Interviewer: The target is an AbiEi antitoxin C-terminal domain-containing protein from the Alteromonas/Salinimonas group, possibly just one domain of it: MNFALKATTKLHKAIKDGHFGIFTTHDIALATEESVNNNFRKKLSKGVSNGWLLKVCRDMYTLPNNEPTKRGVLEYIACRLHWDKFIYVSLESELSRQGIISQVPFGYLTVMTQGRSGKVETRYGTVEFTHTSRKKLTEADVYYDPDARIFRARAKRAIADLKRVGRNVNMINKEVIND

The starting binder is a nanobody: EVQLVESGGGVVQPGGSLRLSCAASGFTISSENMYWYRQAAGIERELIASIYSDGLIIYVDSVKGRFTISRDNSENTMYLQMNSLRAEDTGLYYCAKPLSKGASAAAPASDYFGVWGQGTLVTVSS

In silico complex, binder last:
Amino acid sequence: MNFALKATTKLHKAIKDGHFGIFTTHDIALATEESVNNNFRKKLSKGVSNGWLLKVCRDMYTLPNNEPTKRGVLEYIACRLHWDKFIYVSLESELSRQGIISQVPFGYLTVMTQGRSGKVETRYGTVEFTHTSRKKLTEADVYYDPDARIFRARAKRAIADLKRVGRNVNMINKEVIND
Amino acid sequence: EVQLVESGGGVVQPGGSLRLSCAASGFTISSENMYWYRQAAGIERELIASIYSDGLIIYVDSVKGRFTISRDNSENTMYLQMNSLRAEDTGLYYCAKPLSKGASAAAPASDYFGVWGQGTLVTVSS
Repeated sequence: MNFALKATTKLHKAIKDGHFGIFTTHDIALATEESVNNNFRKKLSKGVSNGWLLKVCRDMYTLPNNEPTKRGVLEYIACRLHWDKFIYVSLESELSRQGIISQVPFGYLTVMTQGRSGKVETRYGTVEFTHTSRKKLTEADVYYDPDARIFRARAKRAIADLKRVGRNVNMINKEVIND
Repeated sequence: EVQLVESGGGVVQPGGSLRLSCAASGFTISSENMYWYRQAAGIERELIASIYSDGLIIYVDSVKGRFTISRDNSENTMYLQMNSLRAEDTGLYYCAKPLSKGASAAAPASDYFGVWGQGTLVTVSS
């Protein structure tokens, strides 16, 4: 069985079994029973040039005929990019979602992370990671959103995070702050 | 070689308590992010609690204040203490760890991407 056929068969099955449909390099290696090395990475690159694989961002791919929807996709990407660190949606995108500030650009997700800060451009929009050294985060600070499958800041935490980062604080509508 | 085995499930009345265990073999439990999931009939598995390798513990709102995750590194075992149980807590409880870098609690695992136990059934009924 050639690599393209094996990979697409296994990844399609994973989607049928409930996988979101965005796969890391390591996911594809595991599904095809291969090791991640330069030759494997070349196979993925050829898959992208040949059109049976779509690049989402560095080390992330999707299937052209089975792309996920845009809803919840940036949240999923964020969780997969910082899989070994705790992350939560906060700052402008969470405050906008809660109606505390004016809207932010479509396709933009702002995420606090115990990992490194950085912006990641993806096929589905931008994820902006902002580092926090805060070690004590509790259920008073964050909650799990089961629809988006990501932790989110509660209002007070998100406002505090925005103030600490020192941007767009003048956008806060104080009349709508509730928790 | 890598295995997770859940135990401690059973039948209990509302308001009761159970302690679930997740015995790990083939890896060191303290070096991994570990998760508890539950699954009610006809529903996807849902995350309920997580413990990160650095010791961070986070619960979902529905179990907050009632459930406590812990681990015993000398026994290579993770625990879930469940207090004040409710009928809606009924389900099959799984522990899990990532098999691949990039698999996480936010991404439901298929057969290829995570290590799961067989599950332990918790039934809360009067």

With each chain numbered sequentially, not by an antibody scheme, where do they meet?

Designer: The structures and outcomes here are all computed predictions, not laboratory measurements. In the binder's CDR2, Tyr52, Leu56 and Ile58 gather around target Phe86, with Ile58 also reaching target Leu137, Val142 and Phe151. CDR3 lies across target His19, His26, Asp27, Tyr76, Cys79, Trp83 and Arg149. In the framework, Leu47 and Val60 rest on target Tyr144, while Glu44 and Asp61 form salt bridges with target Arg149 and Arg154, respectively.

Interviewer: Tell me what Tyr59Phe in the binder does to predicted affinity.

Designer: It leaves it about unchanged. Either ring at this CDR2 position lies against target Glu139, which suggests the hydroxyl is dispensable. The mutant adds a backbone hydrogen bond to that glutamate, and binder Tyr112 meets target Ala14, without a clear benefit. The starting design remains the reference, meaning the best so far, on which each mutant is built.

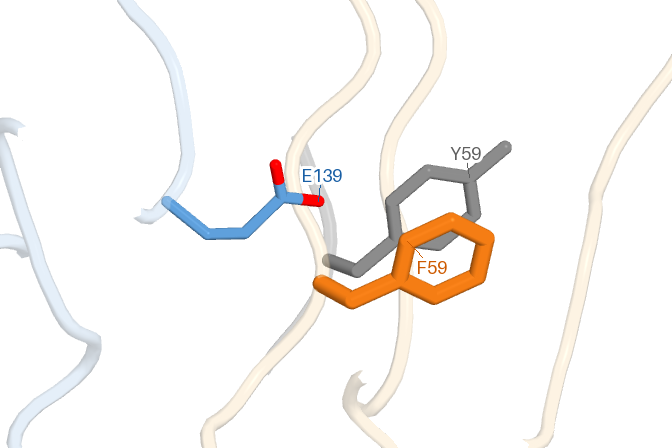
Tyr59Phe beside target Glu139, with the old side chain gray, the new one orange and target residues blue. Only one of the repeated predictions is pictured each time, with dashes for its possible hydrogen bonds; the text follows the consensus of the predictions, so the two can differ.

Interviewer: Is the Ala109Phe mutant predicted to bind less well than the reference?

Designer: No, better binding is predicted. Alanine at this CDR3 position makes no lasting contact, whereas phenylalanine brushes target Asp17, Gly18 and His19. Binder Tyr112 also settles on target Ala14. The ring may cover surface a methyl group cannot reach, though its contacts are light. This becomes the reference.

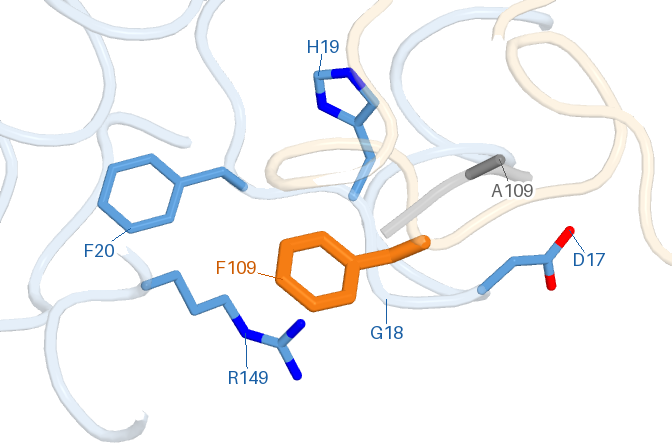
Ala109Phe with target Asp17, Gly18, His19, Phe20 and Arg149.

Interviewer: Is Ala103His expected to keep, gain or lose binding?

Designer: It is predicted to lose binding. This CDR3 alanine grazes target Asp27, Arg80 and Trp83, and with histidine the binder cannot be placed reliably. There may be too little room for a ring, but that is an inference. Alanine stays.

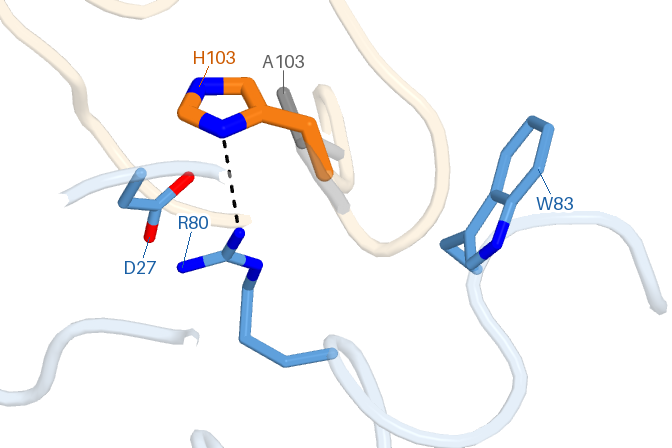
Ala103His with target Asp27, Arg80 and Trp83.

Interviewer: What does Phe109Leu do to computed affinity?

Designer: It lowers it. The phenylalanine skims target Asp17, Gly18 and His19, while the leucine mutant has no dependable pose to compare. Hydrophobicity alone seems insufficient here, and a flat ring may suit this loop better than a branched chain. Phenylalanine is retained.

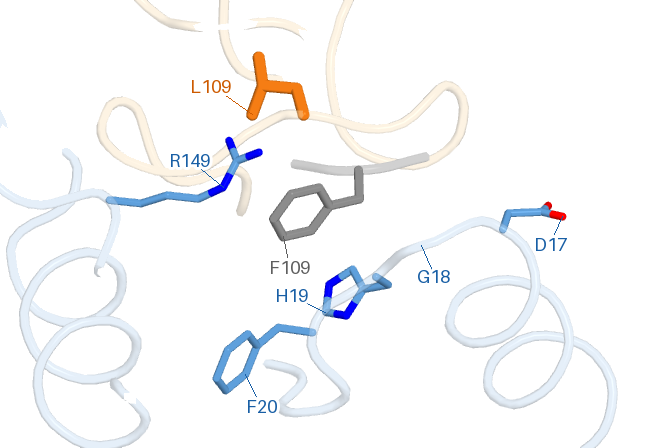
Phe109Leu laid onto the earlier design's pose, with target Asp17, Gly18, His19, Phe20 and Arg149.

Interviewer: Is weaker binding expected from Gly102Leu?

Designer: Yes, much weaker binding is predicted. The backbone of this CDR3 glycine hydrogen-bonds to target Arg80, and the mutant's placement is uncertain. Glycine fits tight spaces and permits unusual backbone angles, either of which leucine could spoil. The reference stands.

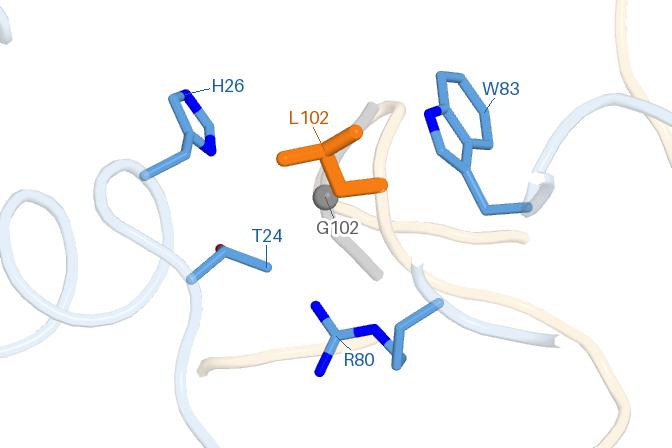
Gly102Leu with target Thr24, His26, Arg80 and Trp83.

Interviewer: Is Ile58Met + Tyr112Leu expected to keep, gain or lose binding?

Designer: It is expected to gain, and both substitutions carry forward. In CDR2, Met58 keeps isoleucine's contacts with target Phe86 and Phe151 but drops target Val142. In CDR3, Leu112 gives up tyrosine's contact with target Ala14 and only just reaches target Leu30. Binder Leu47 also leaves target Phe151. These thinner contacts do not explain the gain, and neither substitution can be credited alone.

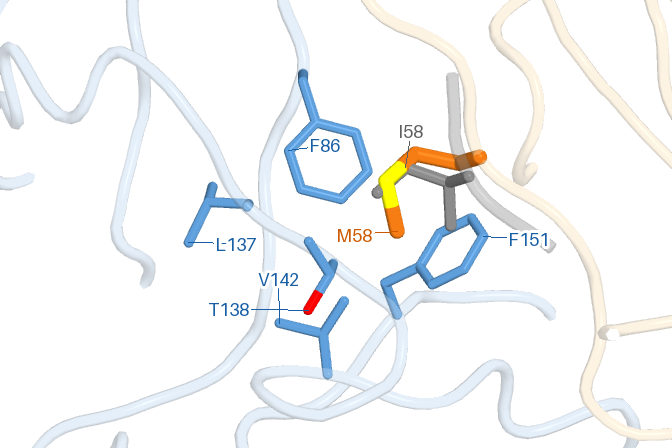
Ile58Met with target Phe86, Leu137, Thr138, Val142 and Phe151.

Interviewer: Tell me what Asn33Pro does to modelled affinity.

Designer: It raises it. Asparagine at this CDR1 position is only in glancing contact with target Trp83 and Asp84, whereas proline sits firmly against both. Binder Tyr52 also gains target Asp84 and Lys85, and binder Pro98 gains target Trp83. Proline plausibly offers a nonpolar surface to the tryptophan while stiffening its own loop. This is the new reference.

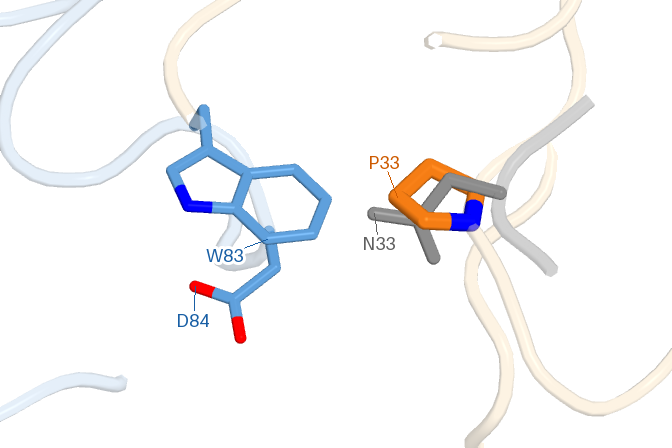
Asn33Pro with target Trp83 and Asp84.

Interviewer: Would one expect Asp54Asn + Ala106Gly to bind less well than that reference?

Designer: No, better binding is expected, so both are kept. In CDR2, Asp54 hardly reaches target Gln114, while Asn54 hydrogen-bonds to it, perhaps because an amide can donate as well as accept. In CDR3, Gly106 loses alanine's contacts with target Cys79 and Arg149.

The binder also shifts. Its Leu47, Leu56 and Ser100 gain target Phe151, Leu137 and Trp83, respectively. Its Tyr52 leaves target Asp84, its Lys101 leaves target Trp83, and its Ser100 loses a hydrogen bond to target Asp27. The benefit could come from either substitution or both.

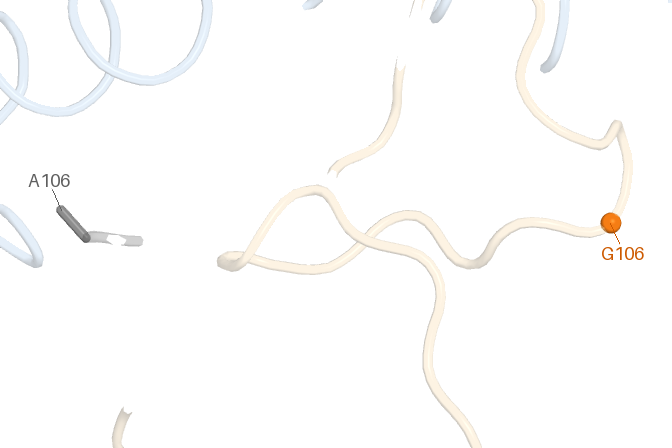
Ala106Gly, with the old binder laid onto the new pose and no target residue close enough to draw.

Interviewer: Is Tyr52His predicted to keep, gain or lose binding?

Designer: It is predicted to lose a great deal. This CDR2 tyrosine spans target Lys85 and Phe86, while histidine holds only the phenylalanine. The pose moves, and binder Phe109 loses the contacts it now has with target Ala14, His19 and Asp27, although binder Phe113 picks up that histidine. The smaller, more polar ring may anchor CDR2 poorly, with effects reaching CDR3. Tyrosine stays.

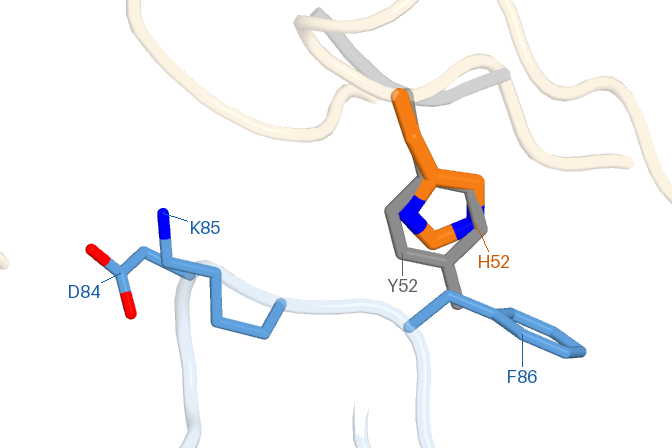
Tyr52His with target Asp84, Lys85 and Phe86.

Interviewer: What does Tyr35Ile do to predicted affinity?

Designer: It lowers it sharply. This CDR1 tyrosine lightly touches target Trp83, isoleucine makes no stable contact, and binder Leu112 comes away from target Arg149. Those small changes hardly explain so large a loss. The tyrosine may support the binder's own loops, and it is retained.

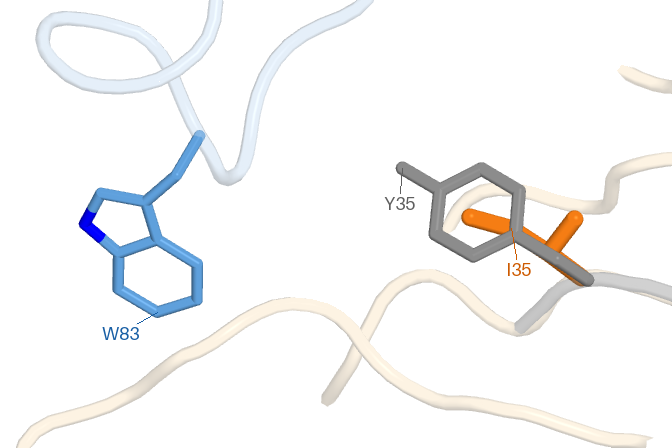
Tyr35Ile with target Trp83.

Interviewer: Is Met58Arg + Phe109Asp expected to bind less well than the reference?

Designer: Yes, far weaker binding is predicted, and neither is kept. In the current reference, binder Met58 nestles among target Phe86, Leu137, Thr138, Val142 and Phe151, and binder Phe109 lies against target Ala14, His19, Asp27 and Ala31. The mutant has no trustworthy pose. Arginine would bring charge into a largely hydrophobic patch, and aspartate would approach target Asp27, a like charge. Either could be responsible.

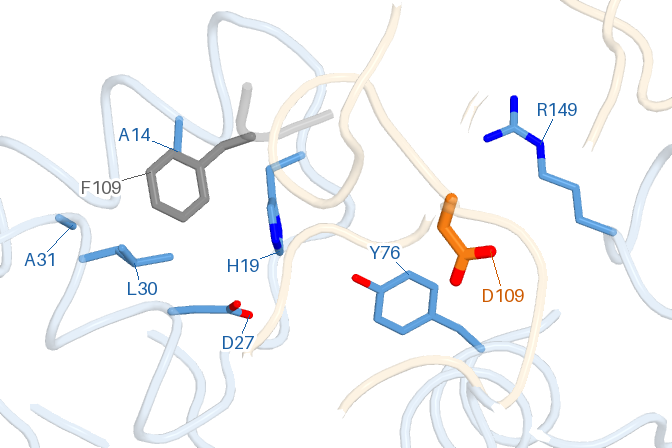
Phe109Asp laid onto the earlier design's pose, with target residues including Ala14, His19, Asp27 and Ala31.

Interviewer: Should we expect Tyr59Trp to keep, gain or lose binding?

Designer: We should expect a large loss. Tyrosine rests on target Glu139 and hydrogen-bonds to it through the backbone, while tryptophan merely grazes target Glu139 and Phe151. The binder shifts, gaining contacts with target Arg80 and Trp83, but its Leu47, Leu56 and Ser100 leave target Phe151, Leu137 and Trp83, respectively. Since phenylalanine is tolerated in the starting design, the likely problem is the larger double ring. The reference is unchanged.

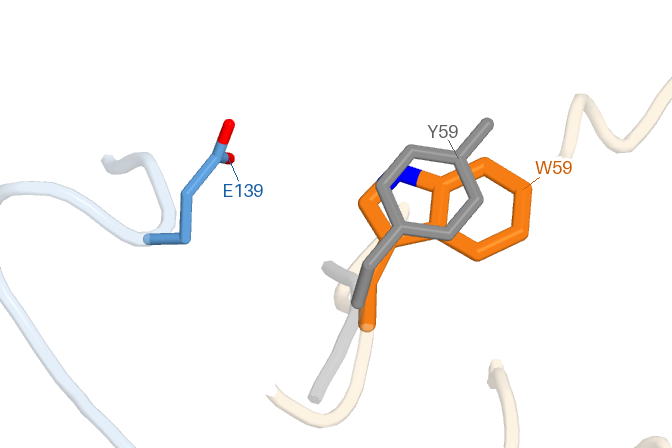
Tyr59Trp with target Glu139.

Interviewer: Tell me what Met58Lys + Asp111Thr does to computed affinity.

Designer: It lowers it greatly. Asp111 in CDR3 lies against target Gly18 and His19 and forms salt bridges with target Lys70 and Arg149, which neutral threonine cannot reproduce. Lysine, meanwhile, would put a charge in methionine's hydrophobic patch. With no reliable pose and both changes made together, the blame cannot be divided. Neither carries forward.

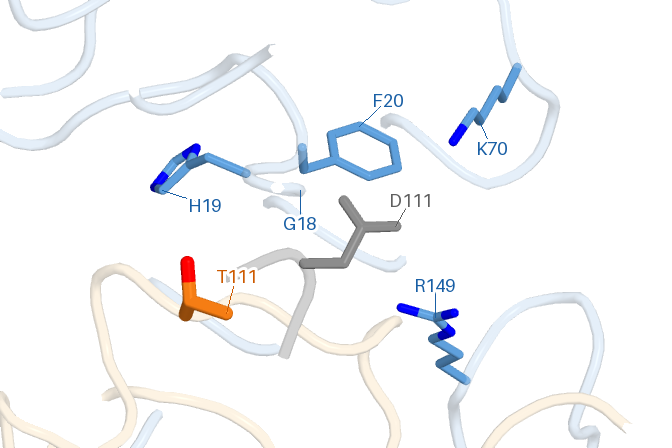
Asp111Thr laid onto the earlier design's pose, with target Gly18, His19, Phe20, Lys70 and Arg149.

Interviewer: Is weaker binding predicted for Leu99Arg + Ser110Asn?

Designer: No, comparable binding is expected. In CDR3, Leu99 only skims target Asp27 and Arg80, while Arg99 leans on target Leu30. Binder position 110 brushes target His19 with either side chain. As the pose shifts, binder Gly102, Ala107 and Pro108 engage target Arg80, Tyr76 and Arg149, respectively, but binder Ser100 leaves target Trp83, and binder Phe109 leaves target Ala14 and His19. The gains and losses may cancel, and the reference stands.

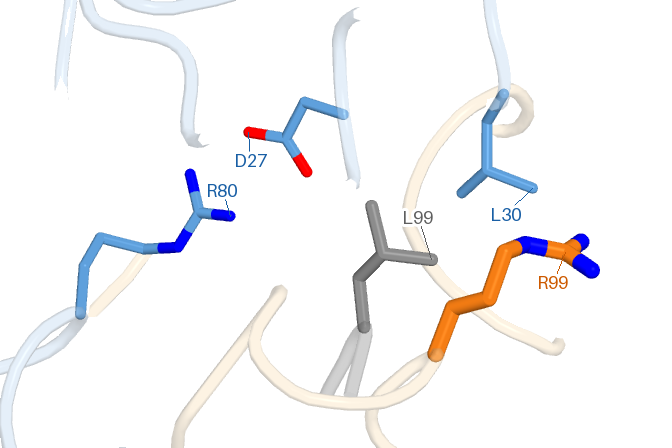
Leu99Arg with target Asp27, Leu30 and Arg80.

Interviewer: Is Leu56Gly expected to keep, gain or lose binding?

Designer: A heavy loss is expected. This CDR2 leucine covers target Phe86 and Leu137, and glycine has no side chain to replace it. The binder moves, its Met58 leaves target Thr138, and its Tyr59 loses the backbone hydrogen bond to target Glu139. Rearranged contacts at target Arg80 and Trp83 apparently cannot make up for the missing hydrophobic packing. Leucine stays.

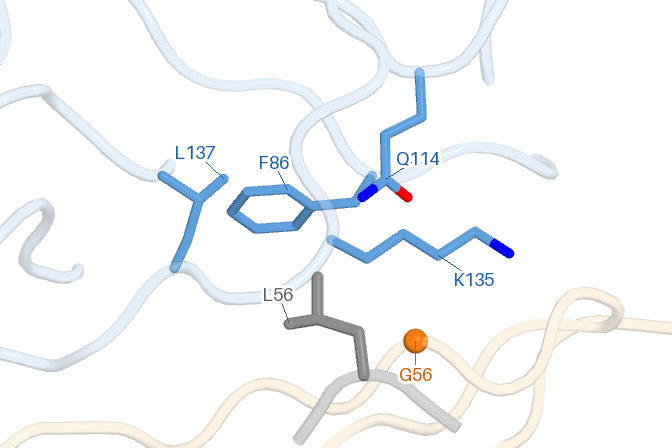
Leu56Gly with target Phe86, Gln114, Lys135 and Leu137.

Interviewer: What does Tyr52Leu + Pro98Trp do to predicted affinity?

Designer: It lowers it severely. In the reference, binder Tyr52 lies on target Lys85 and Phe86, and Pro98 in CDR3 meets target Trp83. The mutant cannot be positioned with confidence. Leucine removes an aromatic face, and tryptophan replaces a compact, rigid residue with a bulky one, so either might disturb the fit. Neither is adopted.

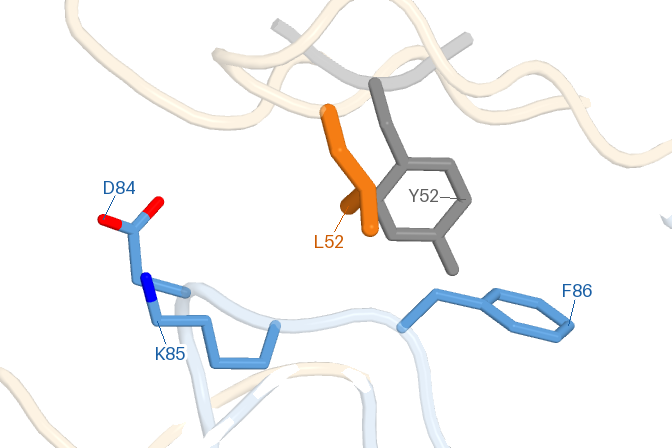
Tyr52Leu with target Asp84, Lys85 and Phe86.

Interviewer: Which design comes out best overall?

Designer: The one carrying Asn33Pro + Asp54Asn + Ile58Met + Ala106Gly + Ala109Phe + Tyr112Leu. It is predicted to bind far better than the start, and its interface is modelled with confidence.

Its sequence is: EVQLVESGGGVVQPGGSLRLSCAASGFTISSEPMYWYRQAAGIERELIASIYSNGLIMYVDSVKGRFTISRDNSENTMYLQMNSLRAEDTGLYYCAKPLSKGASAGAPFSDLFGVWGQGTLVTVSS

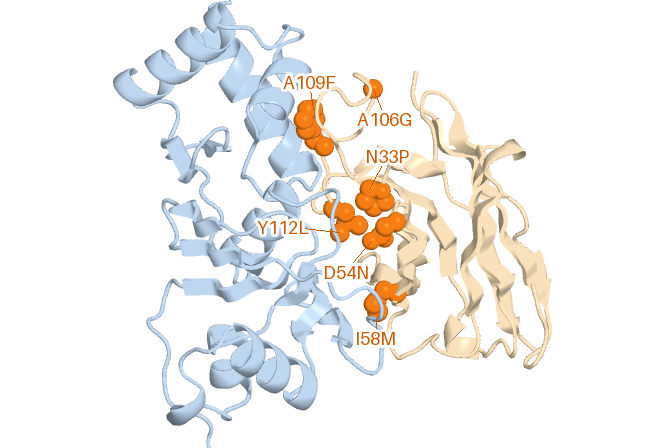
The whole final complex, with the target pale blue, the binder pale orange and side chains that differ from the start as orange spheres.

Interviewer: So what does this target want from a binder?

Designer: The predictions favor hydrophobic cover from CDR2 over target Phe86, Leu137, Val142 and Phe151. On the binder, that means tyrosine at 52, leucine at 56 and an uncharged chain such as methionine at 58, with tyrosine or phenylalanine at 59 beside target Glu139. Around target Trp83 and Asp84, they favor binder Pro33 and keeping binder Tyr35.

In CDR3, they favor phenylalanine at 109 and small residues at 102 and 103. Binder Asp111 looks well matched to target Lys70 and Arg149, although it is changed only as part of a pair, and the same caution applies to binder Asn54, Met58, Pro98, Gly106 and Leu112. The framework salt bridges to target Arg149 and Arg154 are present in the best design too, but go untested.

The predictions argue against adding bulk at binder positions 59, 102 and 103, stripping the side chain from 56, or replacing the rings at 35, 52 and 109. Less certainly, they also argue against putting charge at 58 or 109, or removing it from 111.